Designing a minibinder for nitrile hydratase subunit beta

Target, nitrile hydratase subunit beta: MNTKPSQAWEHVQLAAKLADLKEEHYRTVLTLSAMLELFIEKGILSREELENKAEALDAQLESLISASLRPMG

Starting binder: SNLSEFLFVVLLRVLALVAELIQSGKSLDEVLEEVDEATEEGKERAKIYYPDDPLMREIADEMLDDEKEIIKATVRRIYSS

Modelled complex:
Amino acid sequence: MNTKPSQAWEHVQLAAKLADLKEEHYRTVLTLSAMLELFIEKGILSREELENKAEALDAQLESLISASLRPMG
Amino acid sequence: SNLSEFLFVVLLRVLALVAELIQSGKSLDEVLEEVDEATEEGKERAKIYYPDDPLMREIADEMLDDEKEIIKATVRRIYSS
């Protein structure tokens, strides 16, 4: 509820930041989805190669310690 | 932000799943169903990540549904080409 000017201003700022986040997220999803379509169209991806690259990346990230990959708890 | 990182991880996992299913020769309906299921799994993870923040869970759920619809549209394009 907008009972105070400072609280109303905070709600406006939060709503604006959320709208920005949603727009950025939409563009990210659209771009990555388009890249997937292109990879499949060109016949570039294979399940074995994708798994091999993911495993290699995971091994490298283990040496950087798990803290660098911290999502919420 | 932590929400952006969470959404991005879910997005990448669903896209990798889609790639695997398509390359394995699954039907359009099978892939669309798996996208639906993976999206619901993401919503369950949001409950774990934000156990005391129902507003954040609602925002995450809405944005996960947005991801789902874009991915499903992409899958339909791939199968129609």

However plausible, all structures and binding effects described here are computed predictions, not measurements.

1. Will the target be bound less tightly after Ala19Arg? Prediction: Yes, far less tightly. Ala19, in the binder's first helix, only grazes the target's Leu36 and Leu45, and with arginine there the complex cannot be modelled reliably. A long, charged side chain probably fits poorly beside these leucines. The starting design remains the current lead.

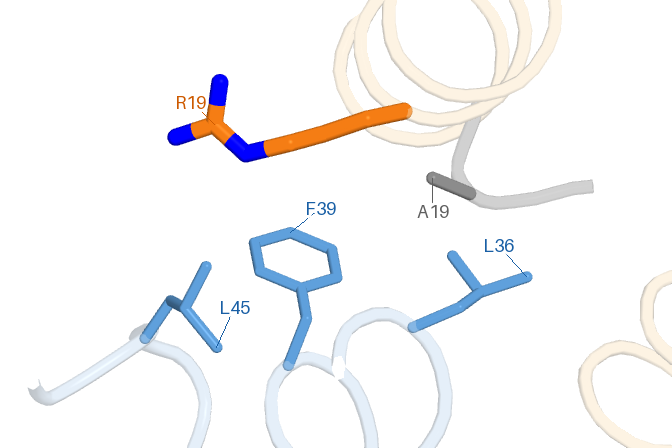
Ala19Arg beside target Leu36, Phe39 and Leu45, with the old side chain gray, the new one orange and the target's residues blue. Throughout, dashed lines are the polar contacts of just the one model drawn; the discussion ignores those that don't recur across predictions.

2. Is binding better after Glu62Arg, Glu67Met and Ile70Val, or not? Prediction: Not. It is far worse, and all three are dropped. In the binder's third helix, Glu62 forms a salt bridge with target Lys22, Glu67 hydrogen-bonds to target His25, and Ile70 rests against target Tyr26, Val29 and Leu30. The variant has no dependable placement on the target. Repulsion between arginine and lysine may contribute, but no single substitution can be blamed.

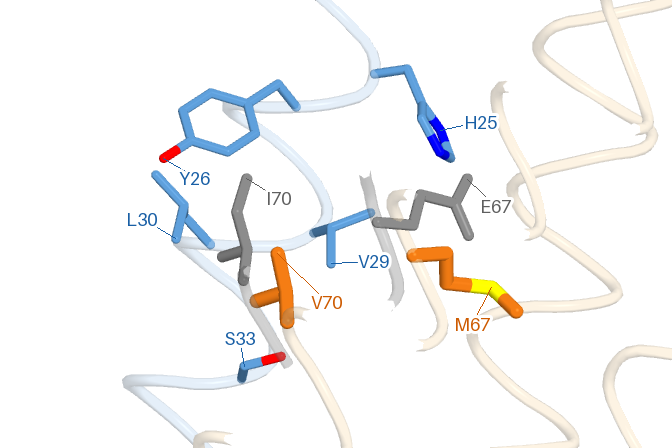
Ile70Val and Glu67Met with target His25, Tyr26, Val29, Leu30 and Ser33.

3. Does binding rise after Gln23Glu, Tyr49Leu and Glu67Gln? Prediction: Yes, it rises. Binder position 23, in the first helix, trades a hydrogen bond to the backbone of target Leu45 for packing against target Ile40, Leu45, Arg47 and Leu50. In the second helix, Leu49 brushes target Leu64 and Ser68, whereas tyrosine has no lasting contact. Gln67 keeps the hydrogen bond to target His25, and the first helix gains contacts with target Gln60, Leu61 and Leu64. The credit cannot be divided, and all three enter the current lead.

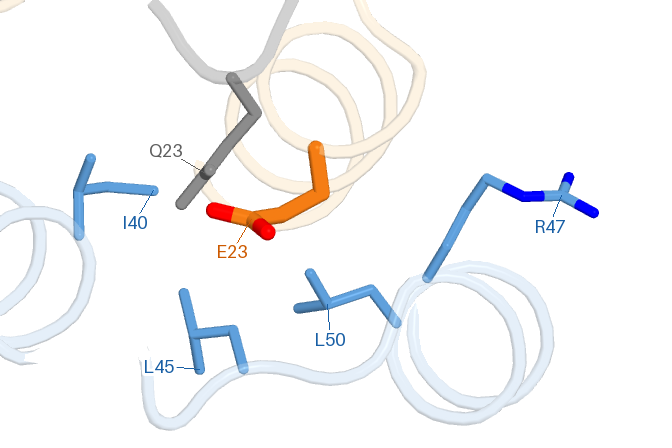
Gln23Glu with target Ile40, Leu45, Arg47 and Leu50.

4. What consequence does Arg45His have for binding? Prediction: Essentially none. This second-helix position loses its salt bridge with target Glu62, keeps touching target Ile65 and picks up target Leu61. The added packing may offset the lost charge pair. Arg45 stays.

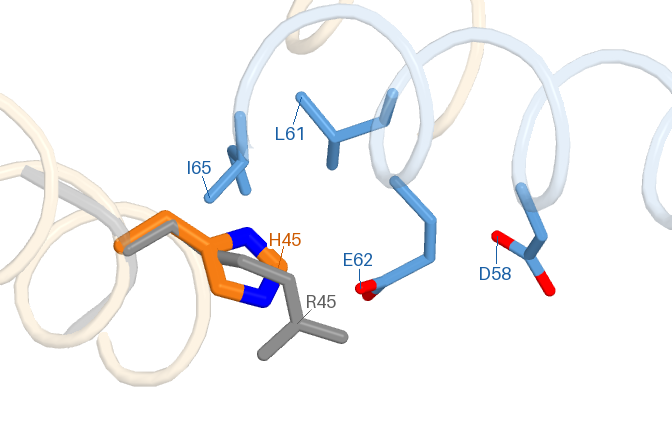
Arg45His with target Asp58, Leu61, Glu62 and Ile65.

5. True or false: Glu5Met makes the design a weaker binder? Prediction: False; its binding barely shifts. Glu5, early in the first helix, lies against target Leu64, while methionine finds no stable partner. The binder's Phe6 and Val9 also lose contacts, and its Arg77 gains packing against target Glu37. The substitution is not kept.

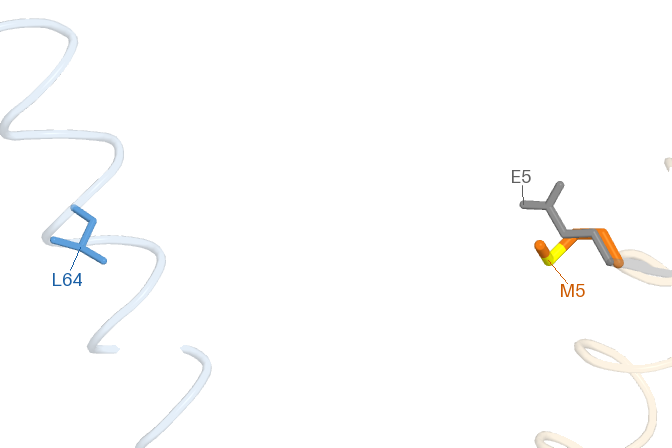
Glu5Met with target Leu64.

6. Does a variant with Leu15Val, Glu20Leu and Glu23Arg bind at least as well as the current lead? Prediction: Yes, it roughly matches it. Along the first helix, position 15 shifts from target Leu32 to Leu36. Leu20 removes a negative charge near target Glu51 and adds contact with target Arg47, while Arg23 stops packing against that arginine and hydrogen-bonds to the backbone of target Leu45. Gains and losses may cancel, and none of the three is carried forward.

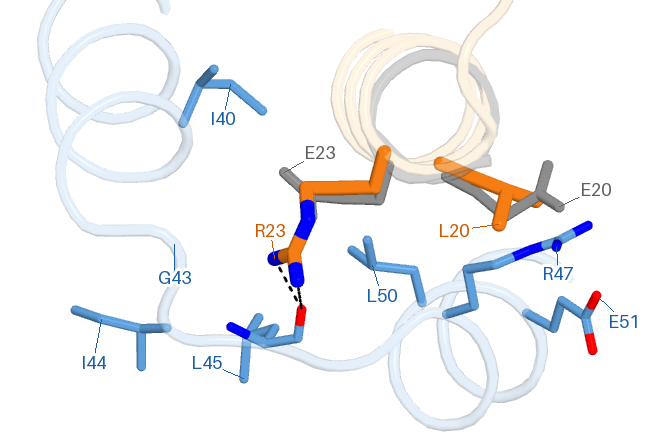
Glu23Arg and Glu20Leu with target Ile40, Leu45, Arg47, Leu50 and Glu51.

7. Will the target be held less tightly after Leu11Ile? Prediction: No, about equally tightly. The first helix's Leu11 meets target Thr28, Val29 and Leu32, of which isoleucine reaches only Val29. Binder Leu12 now covers target Leu32 and binder Arg13 touches target Leu57, which may compensate. Leu11 is retained.

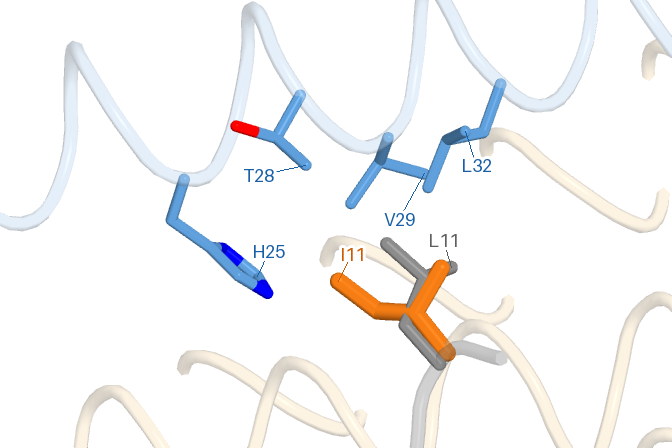
Leu11Ile with target His25, Thr28, Val29 and Leu32.

8. Is binding better after Gln67His, or not? Prediction: Not. It is worse. Histidine sits against target His25 and Val29 but lacks glutamine's hydrogen bond to the former, and binder Leu11 loses touch with target Thr28. The rigid ring may both miss the bond and disturb nearby packing. Gln67 stays.

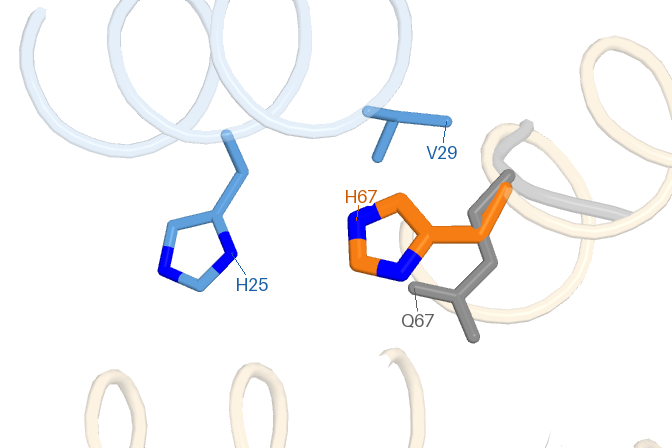
Gln67His with target His25 and Val29.

9. Does binding rise after Glu20Ile? Prediction: Yes, it rises. Both side chains lie against target Leu50 and Glu51, but isoleucine does so without bringing two negative charges together. That relief is the likely reason; leucine offers it too in round 6, where the accompanying substitutions may mask it. Ile20 joins the current lead.

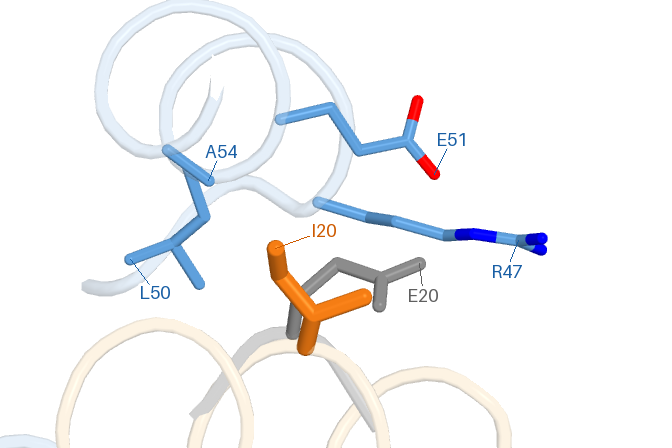
Glu20Ile with target Arg47, Leu50, Glu51 and Ala54.

10. What do Arg45Ala, Glu62Leu and Gln67Val together do to binding? Prediction: Very little; it is about unchanged. They remove, respectively, the salt bridges to target Glu62 and Lys22 and the hydrogen bond to target His25. Ala45 still touches target Ile65, and binder Asp66 takes over the pairing with target Lys22, perhaps cushioning the losses. The current lead stands.

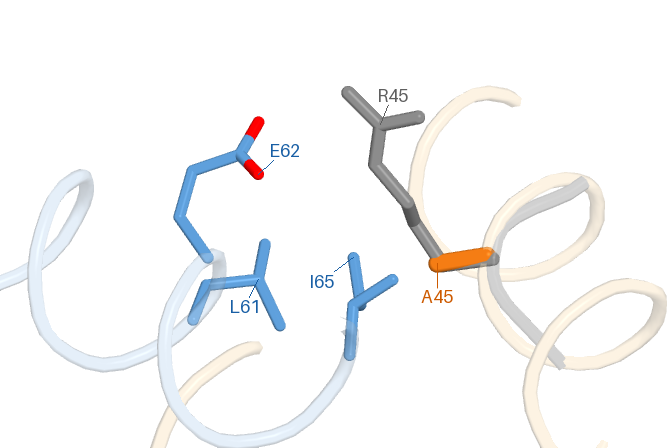
Arg45Ala with target Leu61, Glu62 and Ile65.

11. True or false: Leu11Tyr weakens binding? Prediction: True, it becomes much weaker. Tyrosine keeps the contacts with target Val29 and Leu32, loses target Thr28 and hydrogen-bonds to target Ser33. These contacts alone do not explain so large a drop, though the ring may be too bulky and polar for a site that accepts leucine and isoleucine. Leu11 stays.

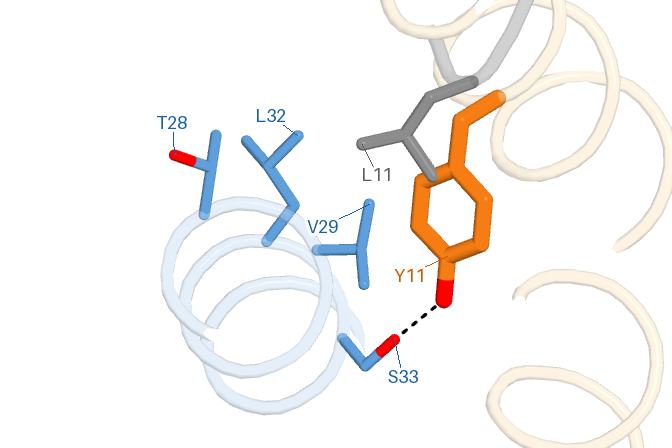
Leu11Tyr with target Thr28, Val29, Leu32 and Ser33.

12. With the current lead as the bar, does the Val9Leu variant clear it? Prediction: Yes, and surpasses it. Both side chains reach from the first helix to target Gln60, Leu61 and Leu64, and binder Phe6 now meets target Leu64 too. The longer leucine probably fills this largely nonpolar patch more snugly. Leu9 is carried forward.

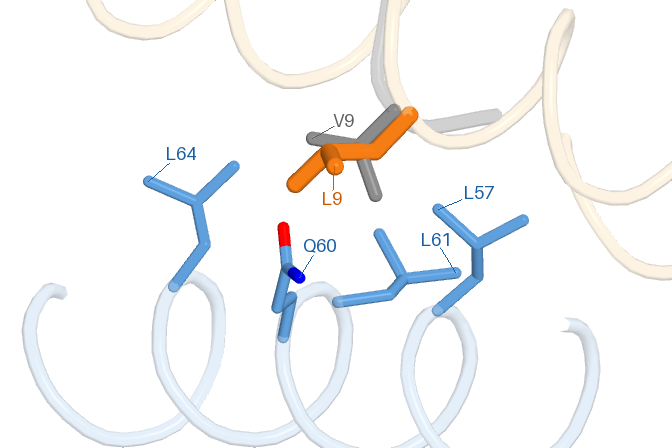
Val9Leu with target Leu57, Gln60, Leu61 and Leu64.

13. Will the target be bound less tightly after Ile48Arg? Prediction: No, more tightly. This second-helix position gives up target Leu69, keeps target Ile65 and gains a salt bridge with target Glu62. Among other new contacts, binder Arg45 pairs with target Asp58. Arginine seems to suit the site because its stem can pack while its charged tip reaches the acidic patch. Arg48 enters the current lead.

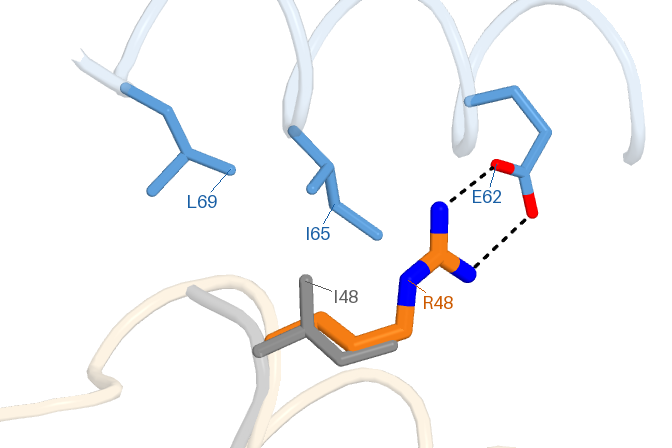
Ile48Arg with target Glu62, Ile65 and Leu69.

14. Is binding better after Leu15Tyr, or not? Prediction: No, it is worse. Like leucine, tyrosine contacts target Leu32 and Leu36, and it adds hydrogen bonds to target Ser33 and the backbone of target Val29. The extra contacts do not account for the decline; crowding, or the cost of burying a hydroxyl group, might. Leu15 remains.

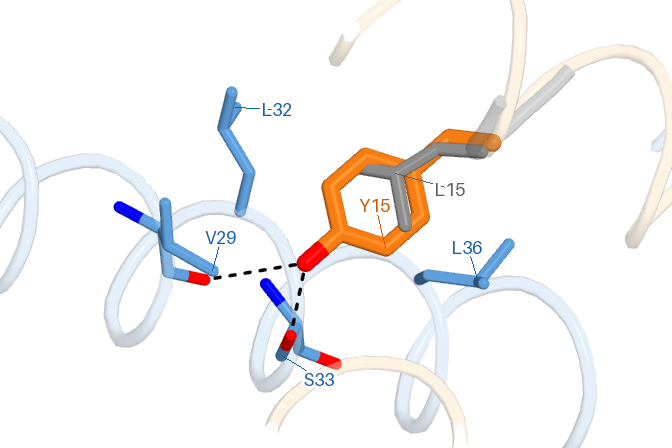
Leu15Tyr with target Val29, Leu32, Ser33 and Leu36.

15. Does binding rise after Ile78Leu? Prediction: No, it stays about flat. Near the end of the third helix, either side chain leans on target Glu37 and Ile40, suggesting that branching matters little here. The current lead keeps Ile78.

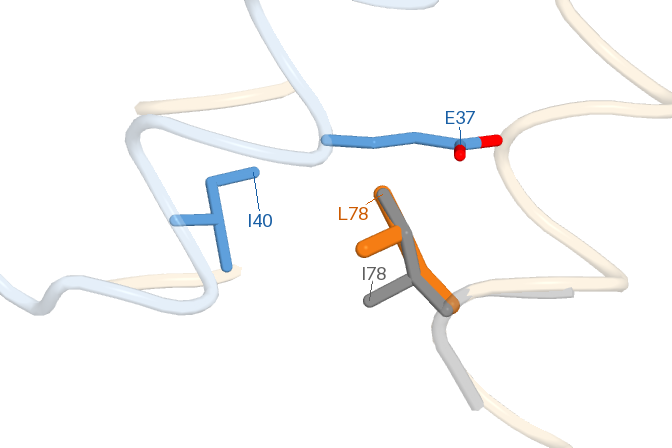
Ile78Leu with target Glu37 and Ile40.

16. What consequence does Ile70Ala have for binding? Prediction: None to speak of. Alanine keeps target Tyr26 but loses target Val29 and Leu30, while binder Leu11 gains target His25. Bulk at position 70 appears dispensable, which makes Ile70Val a less likely cause of the drop in round 2. Ile70 is retained.

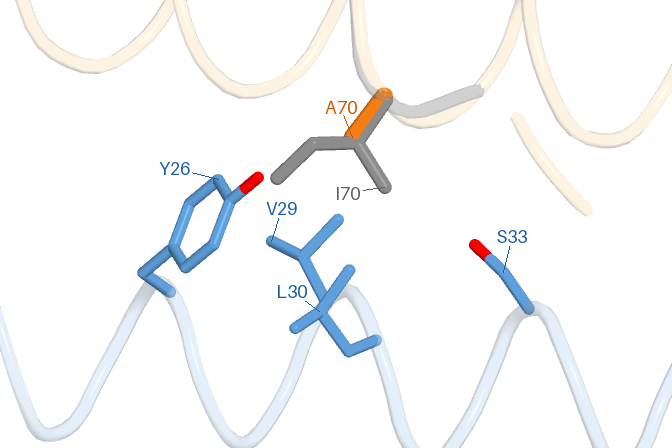
Ile70Ala with target Tyr26, Val29, Leu30 and Ser33.

17. True or false: Leu15Ser makes the design a weaker binder? Prediction: True, it becomes weaker. Serine loses target Leu32 and only skims target Leu36. Taken with the tyrosine result, and with valine being tolerated among the changes in round 6, this suggests that the site prefers a nonpolar side chain of moderate size. Leu15 stays.

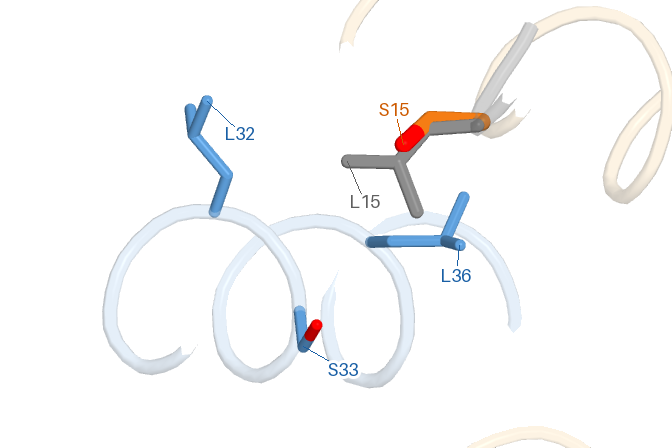
Leu15Ser with target Leu32, Ser33 and Leu36.

The best design overall comes from round 13 and is predicted to bind far better than the starting binder, with a confidently modelled interface. It carries Val9Leu, Glu20Ile, Gln23Glu, Ile48Arg, Tyr49Leu and Glu67Gln.

Final binder: SNLSEFLFLVLLRVLALVAILIESGKSLDEVLEEVDEATEEGKERAKRLYPDDPLMREIADEMLDDQKEIIKATVRRIYSS

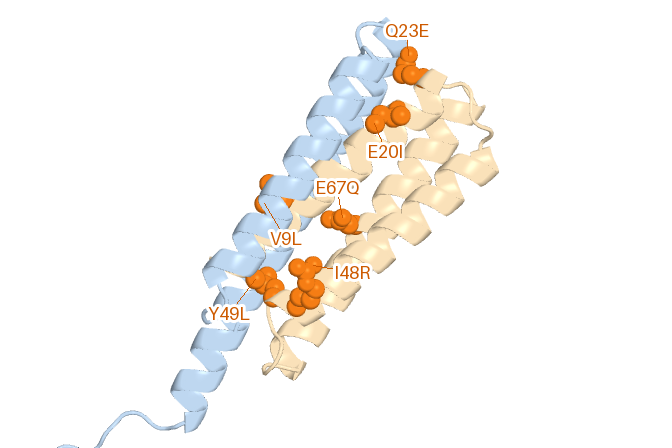
The whole final complex, with the target pale blue, the binder pale orange and the side chains that differ from the start as orange spheres.

What does this target want from a binder? The predictions favor aliphatic side chains along the binder's first helix: Leu9 against target Gln60 and Leu61, leucine or isoleucine at position 11 against target Val29, Leu15 against target Leu32 and Leu36, and Ile20 beside target Leu50 and Glu51. On the second helix they favor positive charge facing target Asp58 and Glu62, with clearer support for Arg48 than for Arg45. On the third, they prefer glutamine to histidine at position 67, opposite target His25, and the modelled interface pairs an acidic residue with target Lys22. Binder positions 5, 45, 70 and 78 tolerate the single substitutions tried.

The predictions argue against arginine in place of the binder's small Ala19, glutamate at position 20, tyrosine at 11 or 15, and serine at 15. Along the target's leucine-rich surfaces, a nonpolar side chain of fitting size is expected to serve better than a bulkier one that adds hydrogen bonds.